Engineer: The target is a rhodanese from Flavobacteriaceae: MIKFLKSLFGINSNTNNNIKVLDVQTFKKAVTNKKVQLIDVRTANEYNAGCIKKAKNIDVFSGKFTSEVNKLDKEKPVYVYCRSGGRSKRATKKIVDLGFKEIYDLKGGILNYN

The starting binder is a nanobody, numbered sequentially rather than by an antibody scheme: EVQLVESGGGLVQPGGSLTLSCAASGSDFDFYHMAWYRQAPGKKRELVAGIFFDGLTYYMDSVKGRFTISRDNAKNSVYLQMNSLRAEDTAVYYCAARSISAPSVGEESFYWGQGTLVTVSS

Predicted complex (target, then binder):
């Protein structure tokens, strides 16, 4: 966390300010037609039945979640969603623990997206 | 892309106050994290204070309690209220912006203003 030693991390070393929950309009604007790291943390079956364009599926309850997330670039923002917001809230905490600097969660999940 | 213009710098006595303003042009100001940096002569540019797109603020220890950052999205502006100024606060102050969609979280993805000089001297 070297880049943020003089930011909020220095104020609250045990407080995670790396996670922000975005409303639908903000999330859509951030990911649509953009080269961002977008993760669908639902099951593969849910993902295959319909997902946000260009999302990568990494099931938060998969035994491979950590190894798959570690392949992403920790120096880039990551955008996370699930069905209704519960699983992505859990996922974002795990992603912070892996050293990611900036994490955005979709309020209300993909159900809220349309 | 965003263009930033700082104003409000000047000469002030120790213990005095000064308000810096940064006007942003371009679209989507609400989608930017904003920050103030400063650079004293012969020193590296350093973070002073920041304000996330959602209004959450953060401060370096050396200015906490004395400086207040704020934003007005309707006016596409960010402000730095500087109180209890000290000689070590003398620097060129820069407004910086980074989109929440930027390709990286680092300073390499920042847009920068040209700076405004603050001199704190007796």
């Amino acid at each position: 966390m070297i880049k943020f030693l003089k930011s909020l991390f220095g104020i609250n070393s045990n407080t995670n300010n790396n996670i922000k929950v975005l409303d639908v309009q903000t999330f859509k604007k951030a990911v649509t037609n953009k080269k961002v790291q977008l993760i669908d943390v639902r099951t593969a079956n849910e993902y295959n039945a319909g997902c946000i364009k260009k999302a990568k599926n990494i099931d938060v309850f998969s035994g491979k979640f950590t190894s798959e997330v570690n392949k992403l670039d920790k120096e880039k923002p990551v955008y996370v969603y699930c069905r209704s917001g519960g699983r992505s809230k859990r996922a974002t905490k795990k992603i912070v623990d892996l050293g990611f600097k900036e994490i955005y969660d979709l309020k209300g999940g993909i159900l809220n997206y349309n | 892309e965003v263009q930033l213009v700082e104003s409000g710098g000047g000469l002030v006595q120790p213990g005095g106050s000064l308000t810096l303003s940064c006007a942003a042009s371009g679209s989507d100001f609400d989608f930017y994290h904003m920050a103030w940096y400063r650079q004293a002569p012969g020193k590296k540019r350093e973070l002073v204070a920041g304000i996330f797109f959602d209004g959450l603020t953060y401060y370096m220890d050396s200015v906490k309690g004395r400086f207040t950052i704020s934003r007005d999205n309707a006016k596409n502006s960010v402000y730095l209220q500087m109180n209890s100024l000290r000689a070590e606060d003398t620097a060129v102050y820069y407004c910086a912006a980074r989109s929440i969609s930027a390709p990286s979280v680092g300073e390499e993805s920042f847009y920068w203003g040209q700076g405004t000089l603050v001199t704190v001297s007796s």

How does it sit?

Analyst: Its placement on the target is uncertain. All structures and binding effects here are computed, not measured.

Engineer: What do the binder edits Leu56Ser in CDR2 and Ser101Val in CDR3 do?

Analyst: They leave predicted binding about the same. The binder has no reliable placement before or after, so there are no contacts to interpret. The start remains the running best.

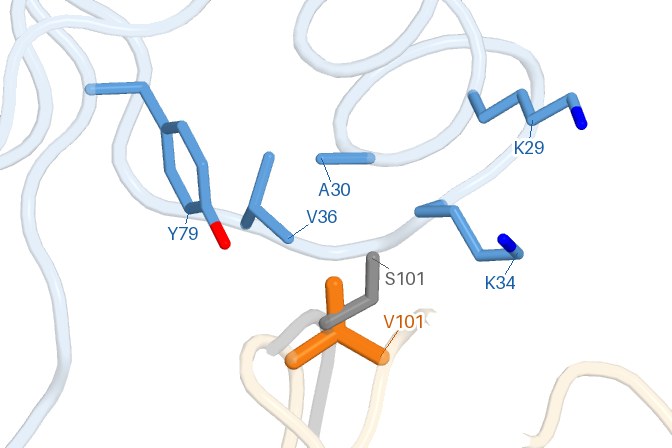
Ser101Val, with the old side chain gray, the new one orange, and target residues including Ala30 and Val36 blue. Each close-up shows one of several predicted models, with close polar atoms joined by dashes; some don't hold up in repeat predictions, and the text doesn't count them.

Engineer: And Tyr58Lys, in CDR2?

Analyst: It is predicted to strengthen binding and becomes the running best. A definite pose emerges, with the flexible lysine just brushing target Phe9, Gly10, Asn12 and Asn17. Such light contacts do not explain the gain.

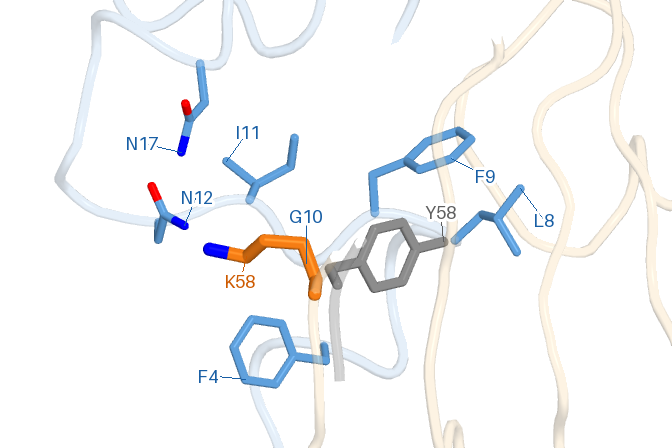
Tyr58Lys near target Phe9, Gly10, Asn12 and Asn17.

Engineer: What about Phe52Trp in the same loop?

Analyst: Predicted binding hardly changes, so Phe52 stays. The phenyl ring rests against target Phe9 and Lys20, whereas the larger indole keeps only Lys20. Binder Val105 picks up target Lys101, perhaps compensating.

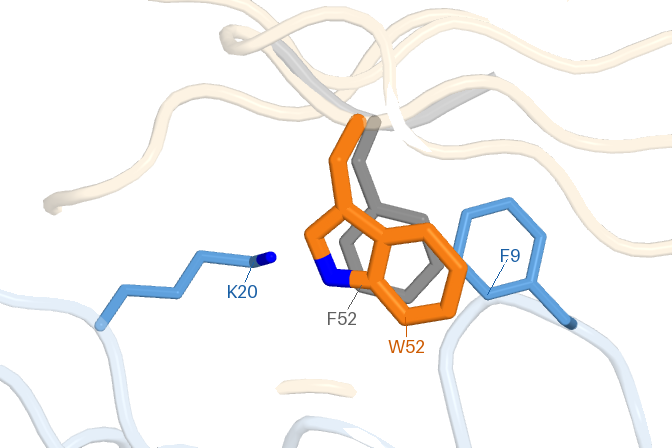
Phe52Trp beside target Phe9 and Lys20.

Engineer: How do Ile100Tyr and Ser104Val fare in CDR3?

Analyst: The pair is predicted to weaken binding greatly and is dropped. Binder Ile100 lies against target Ala30 and Tyr104, its backbone hydrogen-bonding to Tyr79, while binder Ser104 skims the target's Glu75 to Pro77 loop. Afterward the pose is uncertain. Tyrosine may be too bulky, but neither edit is isolated.

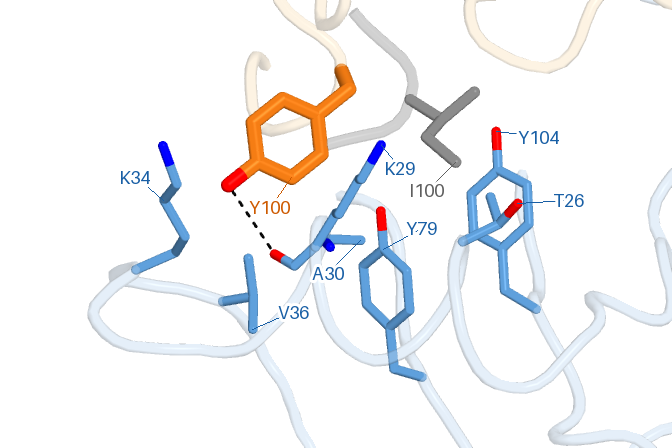
Ile100Tyr among target Ala30, Tyr79 and Tyr104.

Engineer: What does Phe52Ala do?

Analyst: Predicted binding stays level, and the running best stands. Alanine keeps target Phe9 but loses Lys20. Binder Leu56 leaves target Asn17, while binder Lys58 gains target Phe9 and binder Val105 gains target Ser7 and Lys101. A ring at 52 seems dispensable.

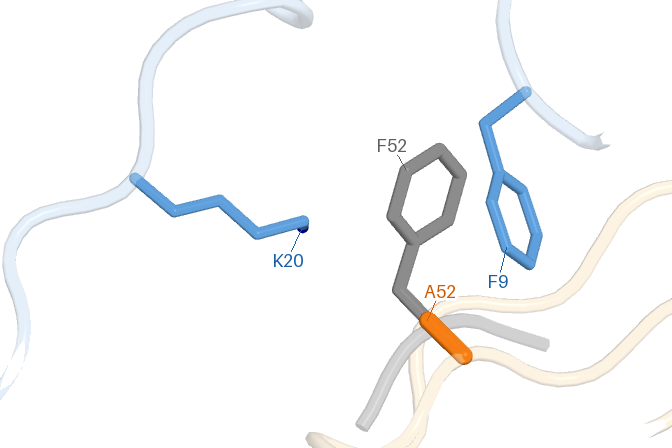
Phe52Ala beside target Phe9 and Lys20.

Engineer: And Phe31Leu in CDR1, together with Phe52Ser?

Analyst: This trial is predicted to strengthen binding greatly, and both edits carry forward. Leucine keeps Lys29 on the target helix but gives up Thr26; serine keeps target Phe9 but not Lys20. Binder Asp30 gains a salt bridge to target Lys29, and binder Ser101 meets target Lys34 and hydrogen-bonds to the backbone of Ala30. Binder His33 loses its hydrogen bond to target Tyr104, and binder Leu56 leaves target Asn17. Smaller side chains may let the loops settle against the helix, though neither edit can take the credit alone.

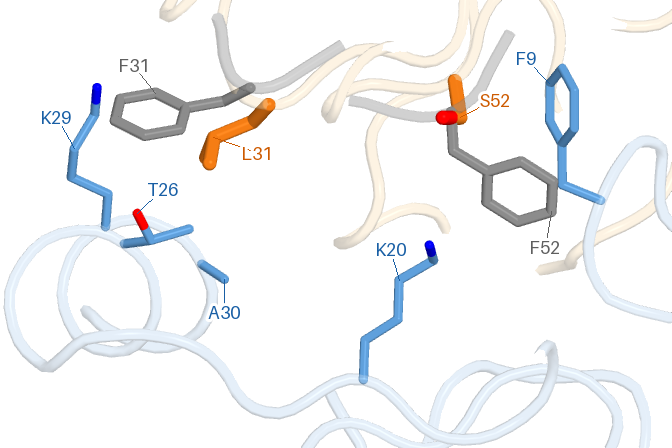
Phe31Leu and Phe52Ser with target Phe9, Lys20, Thr26 and Lys29.

Engineer: What happens with Ile100Phe?

Analyst: It is predicted to weaken binding sharply, so isoleucine stays. The pose that sets Ile100 against target Ala30, Tyr79 and Tyr104 is no longer dependable. Both side chains are hydrophobic, so shape probably matters: a rigid ring may not fit, consistent with the tyrosine trial.

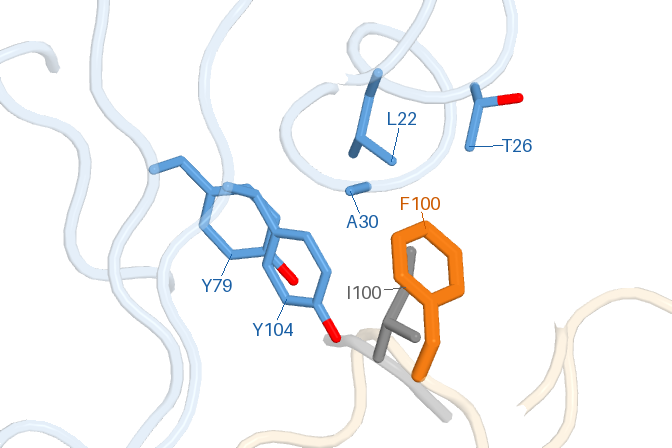
Ile100Phe among target Ala30, Tyr79 and Tyr104.

Engineer: And next door, Ser101Thr?

Analyst: That edit is predicted to strengthen binding and joins the running best. Serine's hydrogen bond to target Ala30 and contact with Lys34 give way to threonine packing against Ala30 and Val36. The added methyl plausibly suits this nonpolar patch. Binder Asp28 also gains a salt bridge to target Lys34, and binder Phe110 reaches target Leu8, although binder Ile100 and Val105 release target Ala30 and Lys76, respectively.

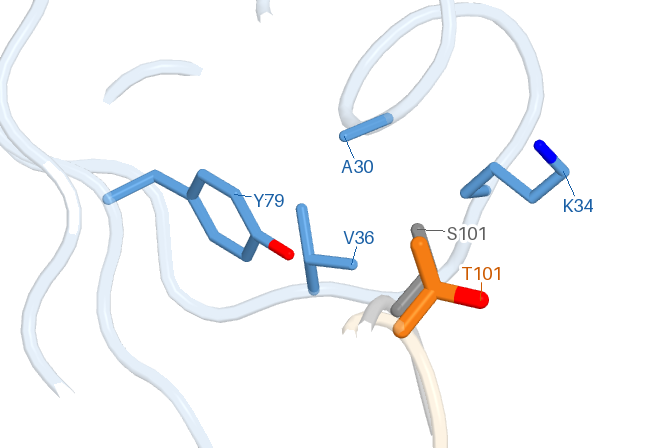
Ser101Thr near target Ala30, Lys34 and Val36.

Engineer: How does Leu31Trp fare?

Analyst: Predicted binding weakens greatly, and leucine is retained. Leucine rests on target Lys29, but with tryptophan the binder has no clear placement. The space beside the helix may be too tight for an indole.

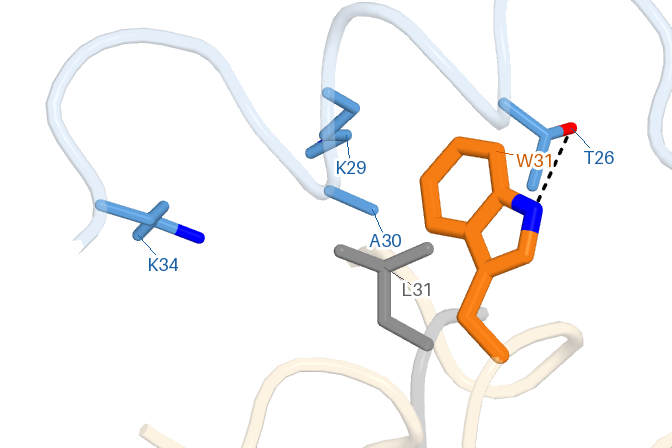
Leu31Trp near target Thr26, Lys29 and Ala30.

Engineer: What about Val105Trp with Glu108Trp, in CDR3?

Analyst: Together they are predicted to weaken binding severely, so neither stays. Binder Val105 nestles among target Glu75, Pro77, Lys101 and Glu102, with a backbone-to-backbone hydrogen bond to Glu75. In a shifted pose, Trp105 instead meets target Leu5, Lys6 and Ile11. Binder Glu108 grazes target Leu5, while Trp108 finds no lasting partner. The added bulk may displace the loop.

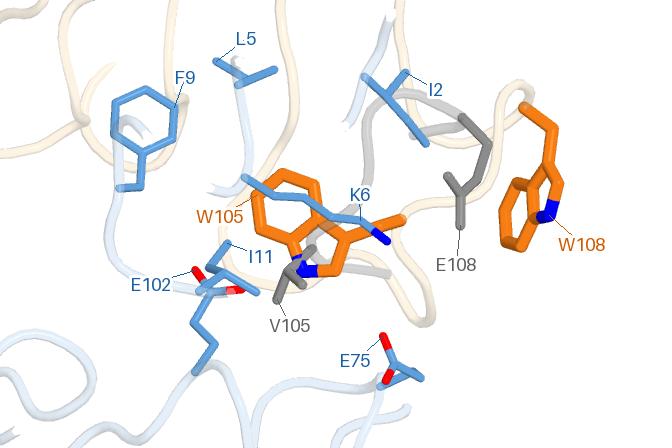
Val105Trp and Glu108Trp with target Leu5, Lys6, Ile11 and Glu75.

Engineer: And Ser52Met with Asp54Gln, in CDR2?

Analyst: They are predicted to weaken binding and are set aside. Methionine keeps target Phe9 and adds Lys20, but neutral glutamine loses aspartate's salt bridge to that lysine, and binder Phe53 loses contact with it. The missing charge is a plausible cause.

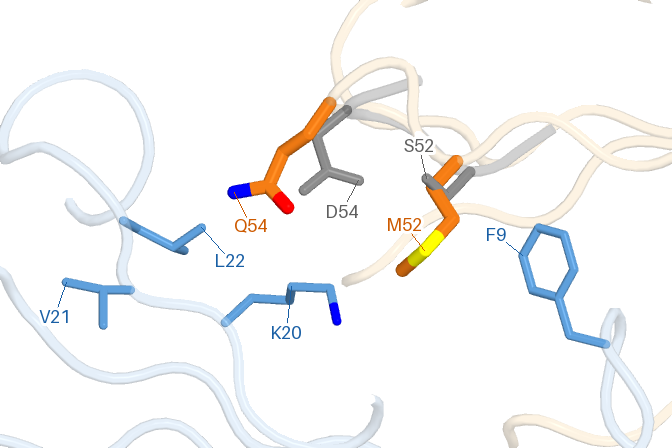
Ser52Met and Asp54Gln beside target Phe9 and Lys20.

Engineer: What comes of Phe53Arg with Ser104Thr?

Analyst: Binding is predicted to weaken greatly, leaving the running best unchanged. Binder Phe53 covers Lys20, Leu22 and Tyr104 on the target's strands, whereas arginine only skims Leu22 and Thr26. The pose moves: binder Thr104 gains hydrogen bonds to target Glu75 and Glu102, but binder Asp28 loses its salt bridge to target Lys29. A positive charge may suit the ring's largely nonpolar site poorly, though either edit could contribute.

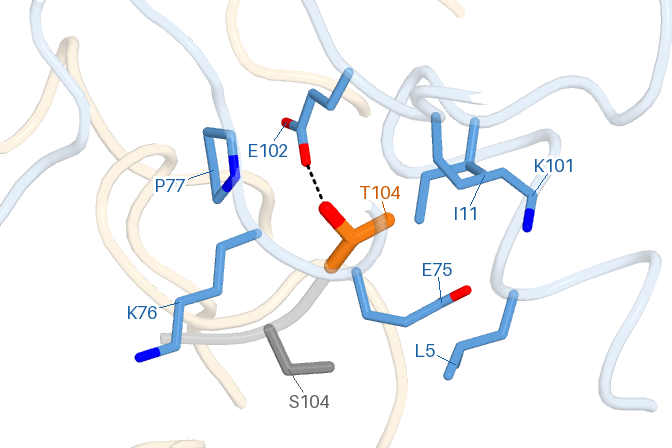
Ser104Thr near target Ile11, Glu75, Lys101 and Glu102.

Engineer: And Asp54Pro alone?

Analyst: It is predicted to weaken binding, so aspartate stays. Proline still touches target Lys20 but cannot form the salt bridge. Together with the glutamine trial, this suggests the negative charge matters.

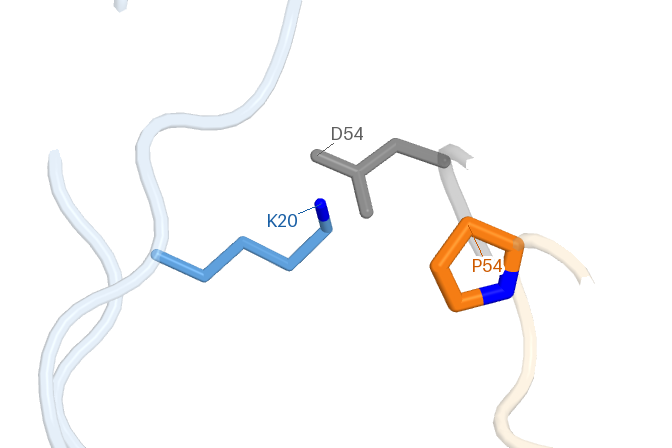
Asp54Pro beside target Lys20.

Engineer: How about Val105His with Phe110Met?

Analyst: This pair is predicted to weaken binding substantially and is discarded. The pose shifts, and histidine hydrogen-bonds to target Glu102 but lacks valine's backbone bond to Glu75 and its packing against Pro77 and Lys101. Binder position 110 trades target Leu8 for Leu5. The new polar contact apparently cannot make up for the lost fit.

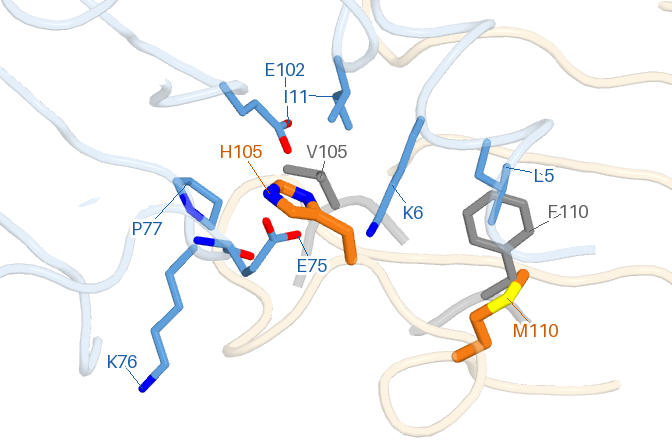
Val105His and Phe110Met with target Leu5, Lys6, Glu75 and Glu102.

Engineer: What do Leu56Asp and Val105Thr do?

Analyst: They weaken predicted binding, and neither is kept. Where leucine only brushes target Phe9 and Lys20, aspartate forms a salt bridge to Lys20. But the binder shifts, Thr105 leaves valine's site for target Lys6, and binder Ser104 takes over the backbone bond to target Glu75. Threonine is about valine's size, so its polarity may be the difficulty.

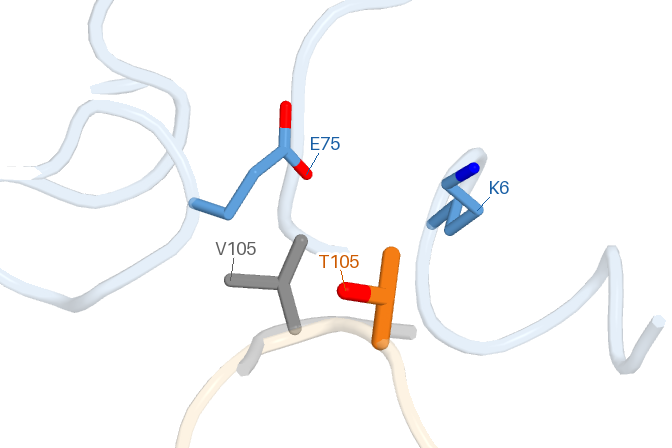
Val105Thr near target Lys6 and Glu75, with the old binder laid onto the new pose.

Engineer: And Glu108Thr?

Analyst: It is predicted to weaken binding, so glutamate remains. Glutamate merely grazes target Leu5 and threonine has no stable contact, which explains little. The effect may be indirect: binder Val105 loses target Pro77 and Lys101, and its backbone bond to target Glu75 passes to binder Ser104.

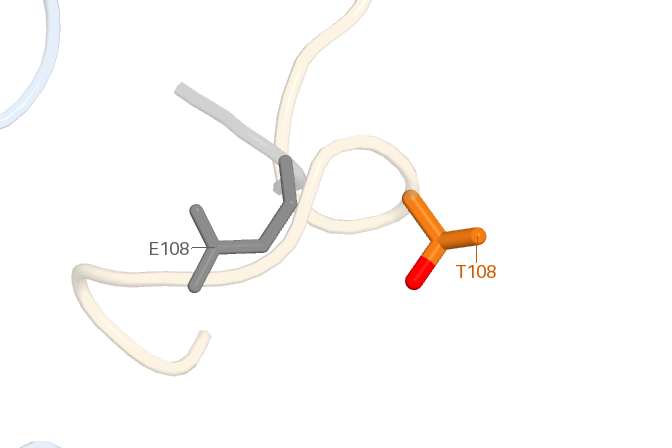
Glu108Thr, with the old binder laid onto the new pose and no target residue close enough to draw.

Engineer: What about Pro103Asp with Phe110Leu?

Analyst: Predicted binding is essentially unchanged, and the running best holds. Proline lightly touches target Glu75 and Lys76, while aspartate forms a salt bridge to Lys76. Binder position 110 moves from target Leu8 to Leu5, and binder Lys58 picks up Leu8. Gains and losses may cancel.

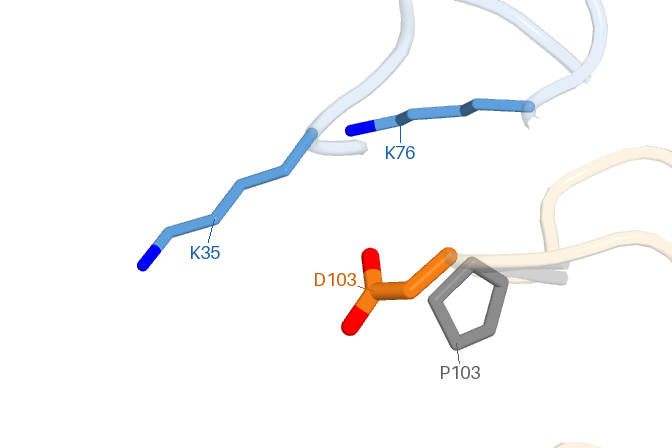
Pro103Asp near target Lys35 and Lys76.

Engineer: And Lys58Tyr with Ala102Thr?

Analyst: These are predicted to weaken binding greatly and are dropped. Binder Lys58 rests on target Phe9, whereas tyrosine meets Ile2, Leu5 and Lys6 in an altered pose. Binder position 102 makes only glancing contact either way. Binder Asp28 loses its salt bridge to target Lys29, and binder Val105 its backbone bond to target Glu75. The earlier Tyr58Lys result points to tyrosine as the likelier cause.

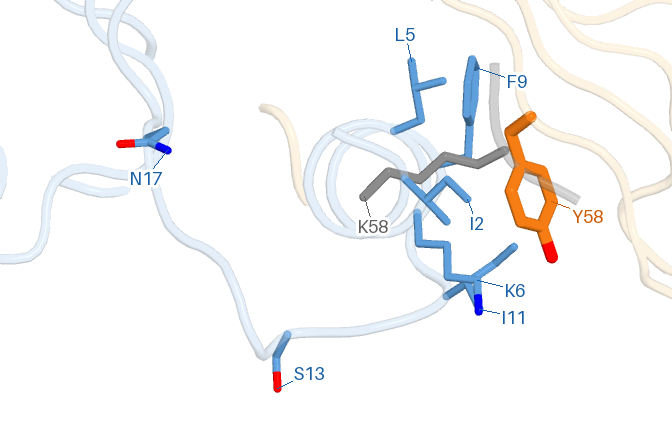
Lys58Tyr near target Ile2, Leu5, Lys6 and Phe9.

Engineer: Which design ranks highest overall?

Analyst: The one carrying Phe31Leu, Phe52Ser, Tyr58Lys and Ser101Thr, which together are predicted to strengthen binding greatly over the start, with a confidently modelled interface. Its sequence is: EVQLVESGGGLVQPGGSLTLSCAASGSDFDLYHMAWYRQAPGKKRELVAGISFDGLTKYMDSVKGRFTISRDNAKNSVYLQMNSLRAEDTAVYYCAARSITAPSVGEESFYWGQGTLVTVSS

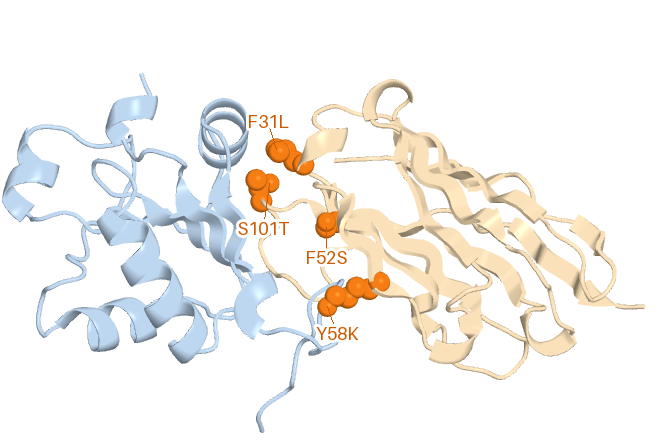
The final complex, with the target pale blue, the binder pale orange, and side chains that differ from the start as orange spheres.

Engineer: So what does this target want from a binder?

Analyst: The predictions favor complementary charges around closely fitted nonpolar contacts. Binder Asp28 and Asp30 pair with target Lys29, with Asp28 also reaching Lys34. Binder Asp54 pairs with target Lys20, and binder Arg98 with target Glu102.

In CDR3, they favor compact, branched side chains: Ile100 against target Tyr104, Thr101 against target Ala30 and Val36, and Val105 beside target Glu75 and Pro77, with the backbone hydrogen bonds at 100 and 105 intact. Elsewhere on the binder, they favor leucine at 31, phenylalanine at 53 and lysine at 58, while His33, Ala35 and Phe110 cover target Leu8. Binder position 52 tolerates several sizes.

They argue against aromatic rings at binder position 100, tryptophan at 31, tyrosine at 58, a neutral residue at 54 and threonine at 108. Bulky or polar replacements at 105 also look unfavorable, though that evidence comes from paired edits. An added salt bridge or hydrogen bond is not expected to help if it comes at the cost of the existing fit.